Changes to a minibinder against Deinococcus carbon monoxide dehydrogenase

A proline marked the site on carbon monoxide dehydrogenase from Deinococcus, sitting in a turn between strands rich in glycine and valine. The site also took in a hydrophobic helical stretch and several charged residues. All structures were generated by models, and their effects on binding were predicted rather than measured.

Target sequence: MPVSQHLFQGSNVVAAPREQVWAMLQDPAVLSRVVPGLSQAERRPDGQMSAVLNVGVGPVKGRFNTLVRVLSAQPPEQLNLEVQGKTITGTAILRAEFTLTDLGASTRVDWTAAPSLSGLLAGVGGKLIESKARDAGAGQRYADRFFSRLSQEAPVRGA

Starting binder, 80 residues: ESKLEKLQKKASKIMKKAKKKGLPPKVGKIIWTIAILYQIFMDEDDEDELEEFYDELEEAIEEKNEEEFYAVLEKYLGLQ

This is the structural model for those sequences.
């Protein structure tokens, strides 16, 4: 049942304790190192995080002014975020939910991601998102890269 | 040079050609948006499809055939 037009979901294991994964998912410095193209990430006084997401190589580039809001949180186990990105052709909104299960030295993260587009982005992007939603592995492949990079941000054990 | 880099150069060229041919600014914005969204969502397997998409868009633009341009969009994106 769709919460928005399209829902991606999956699960990953991060080689870090749950409290650390919880902190890293909300740390602007960590996210700037983990998310390709993300820069100028900072926590605002109102608790939101702002950033600039640059997409593209060579002559075709996009710049998204992004704002991340925490919609709800039950530390250290559940985090519900809204990411809004604005560019010249429209707005992209991503609703992301993370449920963290304590595995001791590791954490299982069950995640959902529900993109929503408006403006010209919606007209062009709807089929692309629908096609990727039918590719059972597409969301999981992106998540694998994201969470692998997140694991690399954890301090070395016993070092 | 990666295939993605070649494809992005092709998109830029097609956008410039559309402007030069006097097509509405919306045409170039659509091509830009396609290029950006494919970079966000594209796997390596999508590169051949994107190349075909660009080839067909370029052909329509070269002939100043706005009807064909939107037919190509419909074929690849399902736009009505």
């Amino acid at each position: 049942m769709p919460v928005s037009q399209h829902l991606f979901q999956g699960s990953n294991v991060v080689a870090a304790p749950r409290e650390q994964v919880w902190a890293m998912l909300q740390d602007p410095a960590v996210l700037s190192r983990v998310v390709p193209g993300l820069s100028q990430a900072e926590r605002r006084p109102d608790g939101q995080m702002s950033a600039v997401l640059n997409v593209g190589v060579g002559p075709v580039k996009g710049r998204f002014n992004t704002l991340v809001r925490v919609l709800s949180a039950q530390p250290p186990e559940q985090l519900n975020l809204e990411v809004q990105g604005k560019t010249i052709t429209g707005t992209a909104i991503l609703r992301a939910e993370f449920t963290l299960t304590d595995l001791g030295a590791s954490t299982r993260v069950d995640w959902t991601a529900a993109p929503s587009l408006s403006g010209l982005l919606a007209g062009v992007g709807g089929k692309l998102i629908e096609s990727k939603a039918r590719d059972a592995g597409a969301g999981q492949r992106y998540a694998d890269r994201f969470f692998s990079r997140l694991s690399q941000e954890a301090p070395v054990r016993g070092a | 040079e990666s295939k993605l880099e070649k494809l992005q150069k092709k998109a830029s060229k097609i956008m410039k050609k559309a402007k030069k041919k006097g097509l509405p600014p919306k045409v170039g914005k659509i091509i830009w948006t396609i290029a950006i969204l494919y970079q966000i969502f594209m796997d390596e397997d999508d590169e051949d499809e994107l190349e075909e998409f660009y080839d067909e868009l370029e052909e329509a633009i070269e002939e100043k055939n706005e009807e064909e341009f939107y037919a190509v969009l419909e074929k690849y994106l399902g736009l009505q």

Variant 1. Binder changes I36Y and L79S were worth a look, because they impaired predicted binding. On helix 2, I36 had lain against target V60, K61, G62 and F64, while the binder's tail residue L79 touched target G123. The variant could not be placed reliably. Tyrosine may have crowded the strand, but neither change was tested alone.

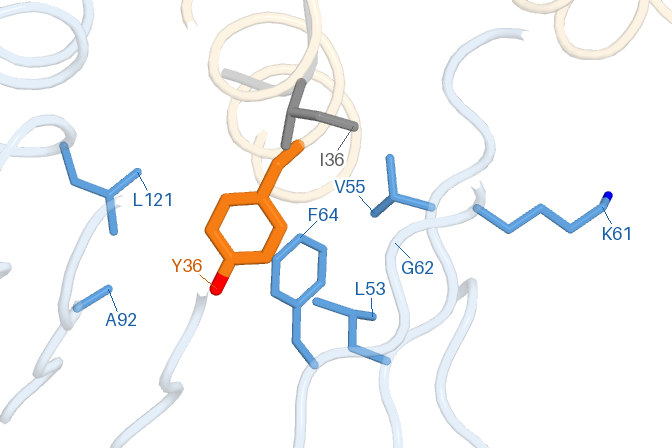
I36Y, with the old side chain gray, the new one orange and target residues blue, including V55, K61, G62 and F64. Only one of the repeated predictions is pictured each time, with dashes for its possible hydrogen bonds; the text follows the consensus of the predictions, so the two can differ.

Variant 2. With W32I and D46E included, the binder was expected to underperform the start. W32, on helix 2, had hydrogen-bonded to the backbone of target K61, and D46, on helix 3, had formed a salt bridge with target K132. No dependable pose emerged, possibly because an isoleucine side chain cannot donate that hydrogen bond.

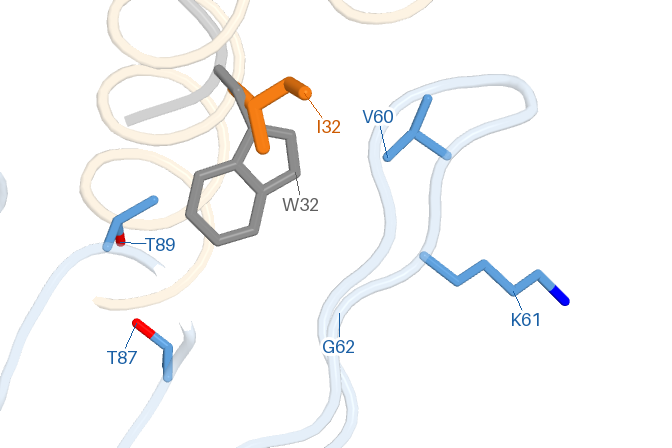
W32I beside target K61, G62 and T89.

Variant 3. K9Y with Q39V: a worse predicted binder. K9, on helix 1, had rested on target P59, and Q39, on helix 2, had hydrogen-bonded to the target backbone at G56, V57 and V60. Valine cannot make those bonds, though the uncertain placement left the cause open.

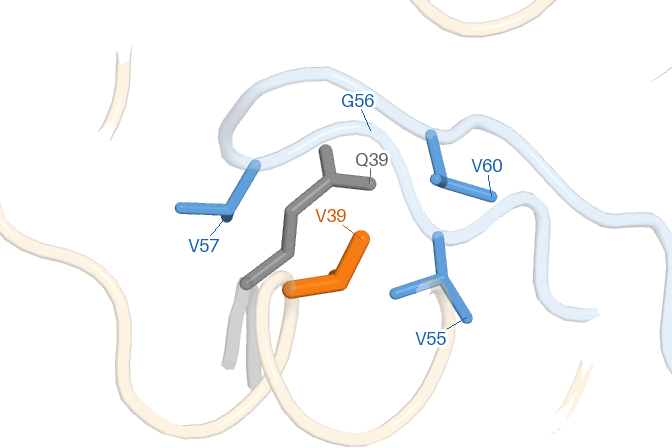
Q39V beside target G56, V57 and V60.

Variant 4. D43E counted as an upgrade to predicted binding and was kept. Before and after, this loop residue formed salt bridges with target K132 and R141, near the like charge of target D135. Glutamate's extra reach may have improved the geometry, but the contacts themselves did not explain the gain.

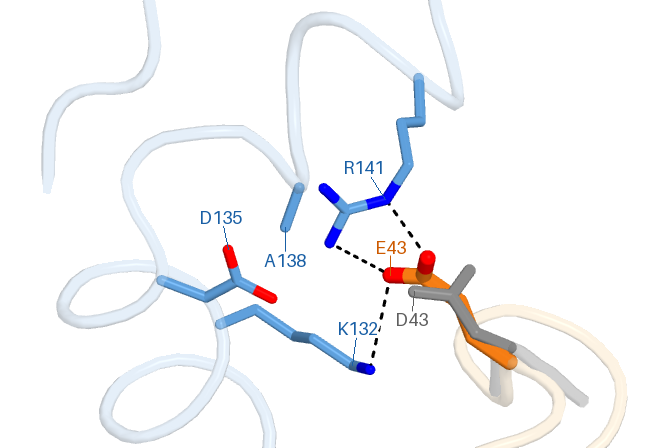
D43E among target K132, D135 and R141.

Variant 5. Expected effect on affinity, Q39I: strongly detrimental. The change removed the amide that bonded to the backbone of target V57 and V60, and no convincing complex remained. In this background, a hydrophobic replacement apparently did not compensate.

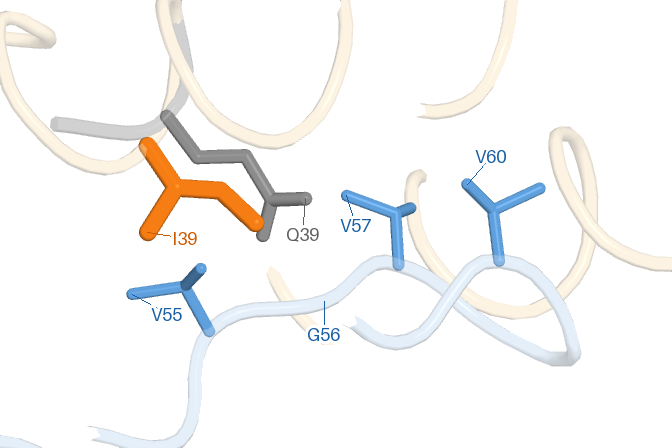
Q39I beside target G56, V57 and V60.

Variant 6. T33F with I40W merited attention, because it sharply weakened modelled binding. On helix 2, T33 had hydrogen-bonded to target T89, and I40 had nestled against target V55 and F64. The aromatic rings may have been too bulky, but there was no trustworthy pose to check.

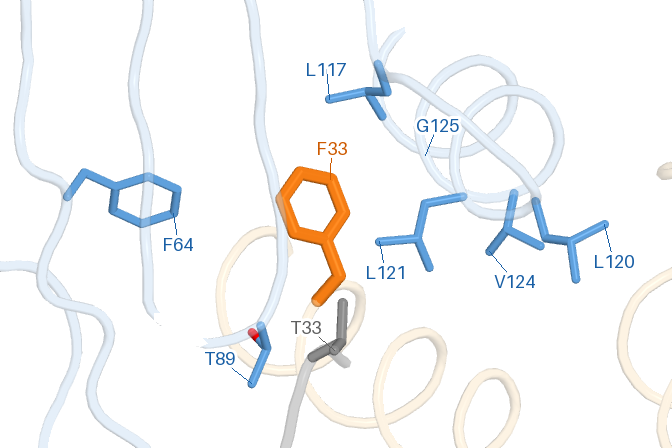
T33F among target T89, L120, L121 and V124.

Variant 7. As long as Q8M, K29L and Q39I were included, the binder was predicted to outbind the best design so far, and all three were kept. Where Q8 and K29 had only grazed the surface, M8 on helix 1 met target V57 and V60, and L29 on helix 2 met target T89. I39 traded backbone hydrogen bonds for packing against target G56, V57 and V60, while binder E43 lost its bridge to target K132. Since Q39I alone had fared badly, it probably needed its companions, perhaps sharing a hydrophobic patch with M8.

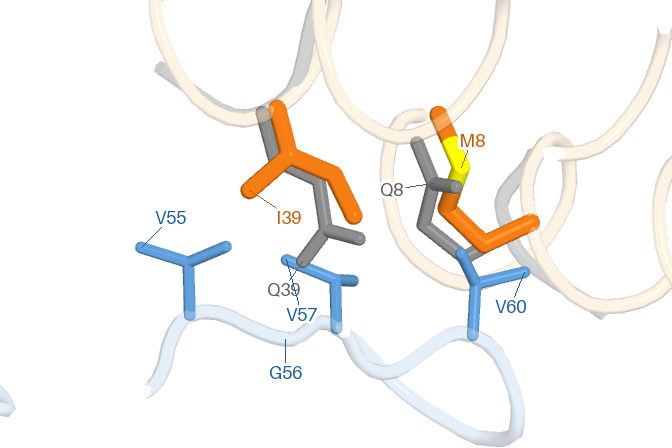
Q39I and Q8M beside target G56, V57 and V60.

Variant 8. I40K with E43N: a far worse binder by prediction, with no reliable placement. Lysine put a charge where I40 had met hydrophobic target V55 and F64, and asparagine removed the charge paired with target R141. Either could have been costly.

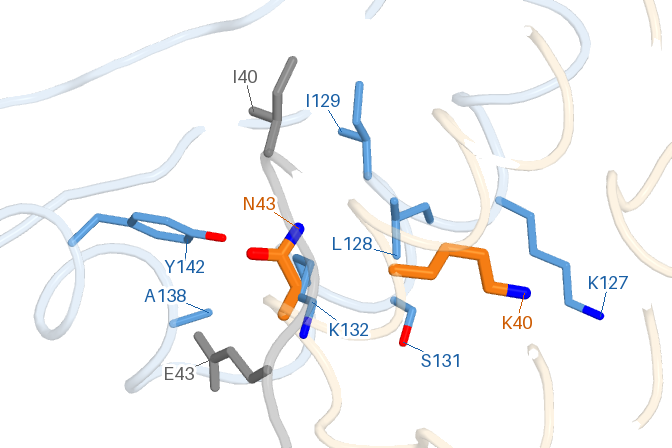
E43N and I40K, with the variant laid onto the earlier design's pose, near target L128, I129, K132 and Y142.

Variant 9. L29K with I39Q amounted to a downgrade in computed binding. Q39 regained its bonds to the backbone of target V57 and V60, but position 29 left target T89 and binder M8 lost target V57. Methionine alone therefore seemed insufficient for the full gain of variant 7.

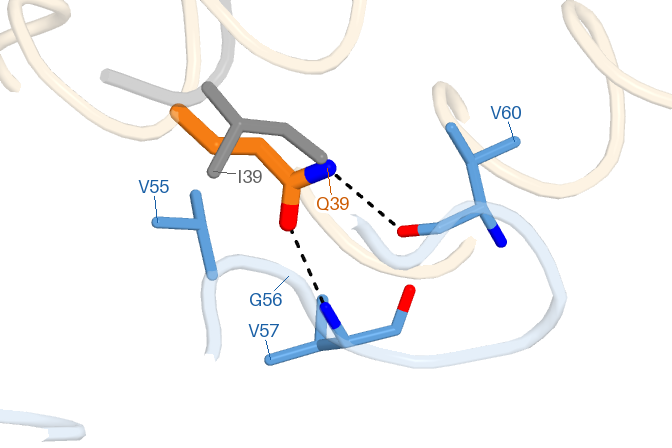
I39Q beside target G56, V57 and V60.

Variant 10. Predicted effect on affinity, M8I: strongly detrimental. M8 had covered target V57 and V60, and with isoleucine the pose became uncertain. A shorter, branched side chain may have been unable to follow methionine's flexible path.

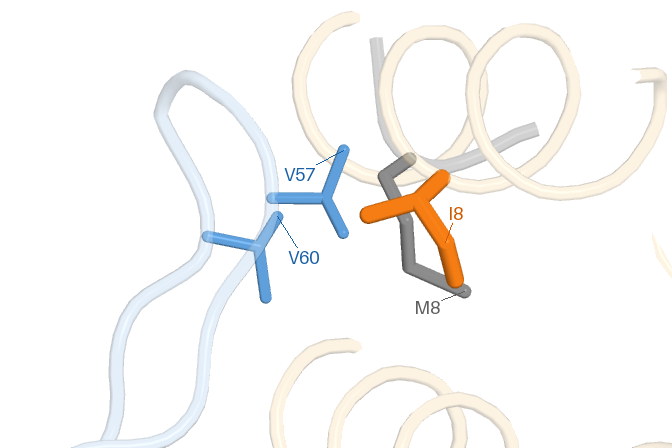
M8I beside target V57 and V60.

Variant 11. L79R was worth noting, because it hardly moved predicted binding. L79 had only brushed target G123, and arginine found no lasting partner, so there was probably little to lose. Leucine stayed.

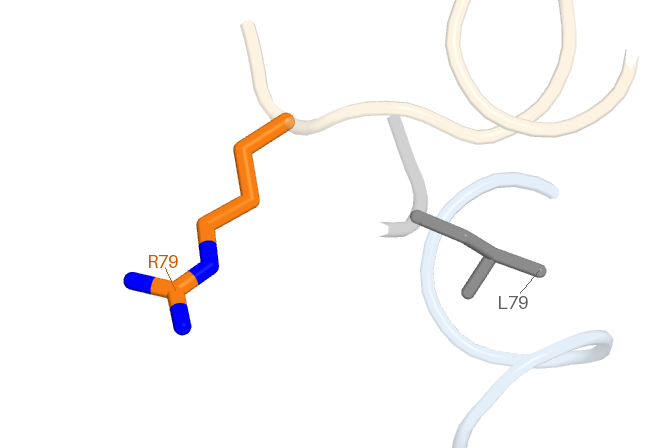
L79R, with the old binder laid onto the new pose and no target residue close enough to draw.

Variant 12. With T33M and L79Y included, the binder was expected to track the best design so far closely. M33 gave up the hydrogen bond to target T89 for broader packing, and Y79 reached target L120, G123 and V124. However, binder W32 lost target I88 and binder I34 lost target V124, perhaps cancelling any gain. Neither change was kept.

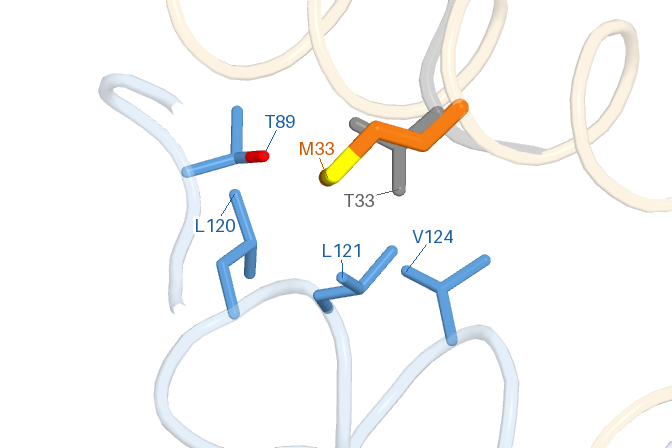
T33M among target T89, L120, L121 and V124.

Variant 13. T33S with L77F: a better predicted binder, carried forward. S33 retained the hydrogen bond to target T89 but shed the packing against target L121 and V124. On helix 4, F77 only skimmed the surface where L77 had pressed on target V124, which binder L79 now reached. These contacts did not clearly explain the improvement.

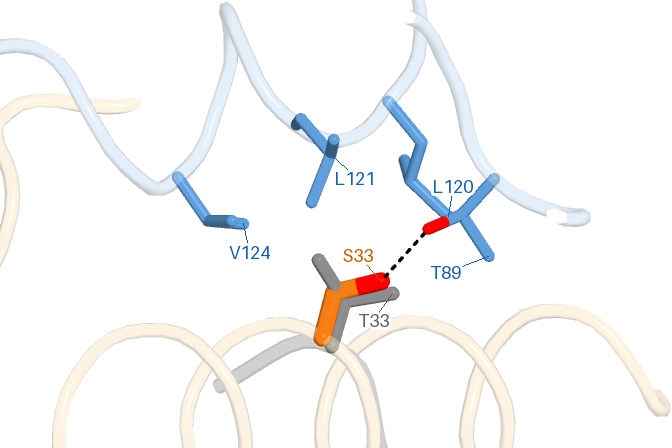
T33S among target T89, L120, L121 and V124.

Variant 14. W32Y with L79I read as neutral for modelled binding and was not kept. Y32 preserved the bond to the backbone of target K61, suggesting that another aromatic donor could serve. I79 matched leucine's contacts, while binder L29 lost target T89.

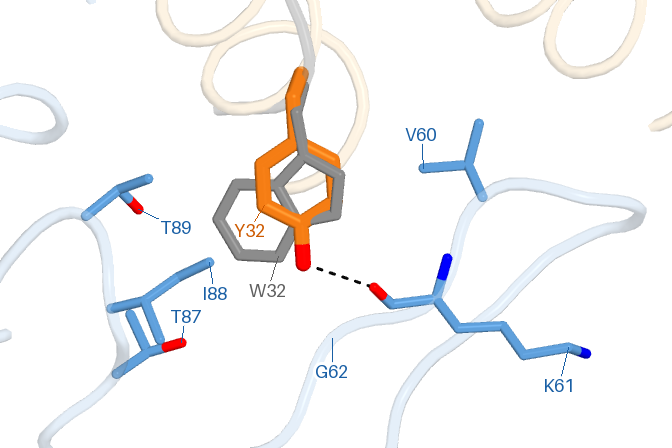
W32Y beside target V60, K61 and T89.

Variant 15. Expected effect on affinity, M15L with I34V: strongly detrimental. On helix 1, position 15 lost a glancing touch on target V60. On helix 2, V34 still met target V124, though binder W32 lost target I88. Such small shifts did not account for so large a drop.

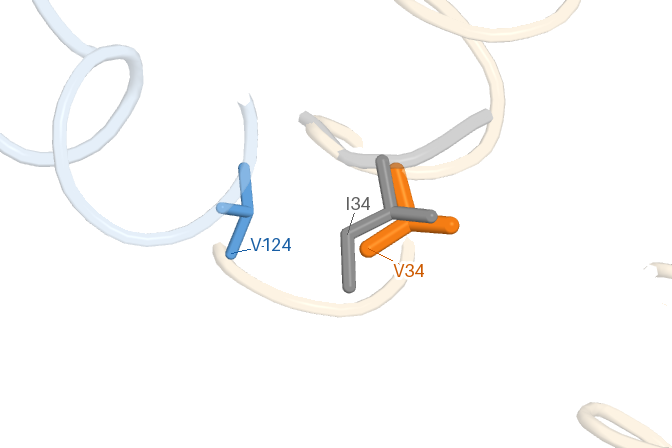
I34V beside target V124.

Variant 16. M8W with F77L deserved a look, because it greatly impaired predicted binding. The complex was too uncertain to read. Tryptophan may have been too large for methionine's place on target V57 and V60, but the reversal at binder position 77 could also have contributed.

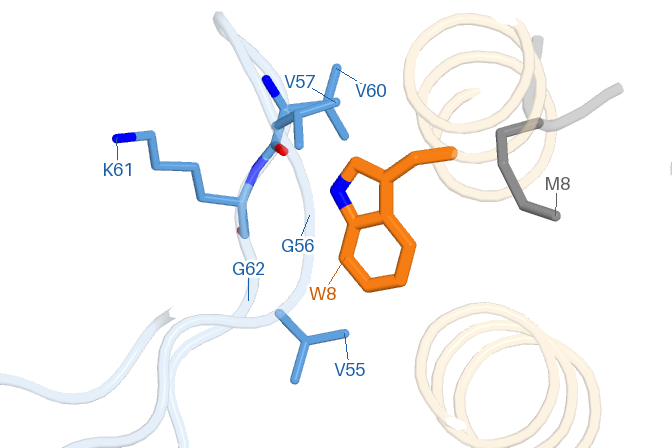
M8W near target V55, V57 and V60.

Variant 17. With L23F and L79F included, the binder was predicted to outbind the best design so far, and both were kept. F79 held leucine's contacts with target G123 and V124 and extended to target L120. Binder loop position 23 had no persistent target contact before or after. Wider hydrophobic coverage was a plausible reason, although an effect of F23 within the binder could not be excluded.

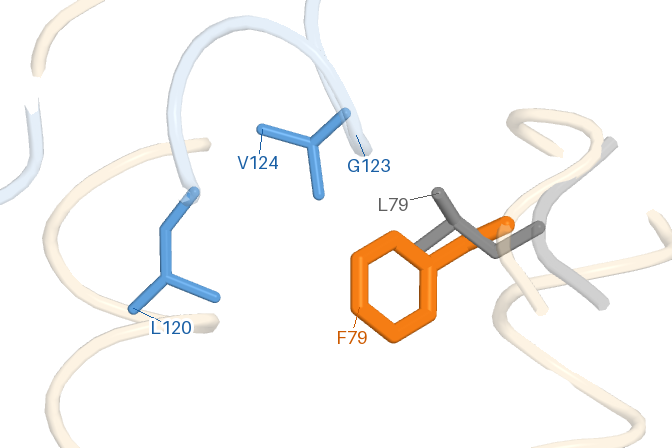
L79F beside target L120, G123 and V124.

Variant 17 was the best overall, with a confidently modelled interface and far better predicted binding than the start. It carried Q8M, L23F, K29L, T33S, Q39I, D43E, L77F and L79F.

Final sequence: ESKLEKLMKKASKIMKKAKKKGFPPKVGLIIWSIAILYIIFMEEDDEDELEEFYDELEEAIEEKNEEEFYAVLEKYFGFQ

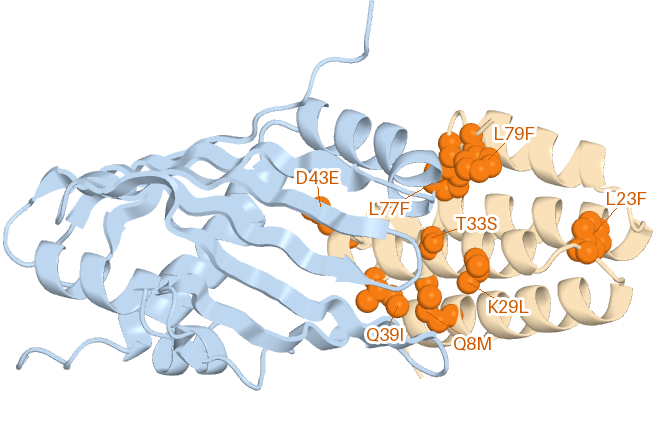
The final complex, with the target pale blue, the binder pale orange and side chains that differ from the start as orange spheres.

The predictions favored a largely hydrophobic face on binder helix 2, supported by helix 1. Flexible M8 and branched I39 covered target V57 and V60, an arrangement that arrived together with L29. Binder I36 and I40 supplied aliphatic packing against target V55 and F64. Binder I30, I34, L37 and F79 covered the target helix around L120, L121 and V124, with position 79 tolerating varied side chains.

The favored polar groups were an aromatic donor at binder position 32 for the backbone of target K61, a small hydroxyl at 33 for target T89, glutamate at 43 for target R141, and an acid at 46 for target K132. The predictions disfavored isoleucine at binder position 8, and isoleucine at 39 without its companion changes. On the weaker evidence of paired changes, they also argued against large aromatics at 8, 33, 36 and 40, lysine at 40, losing the ring at 32 or the charge at 43, and the seemingly conservative combination of M15L and I34V.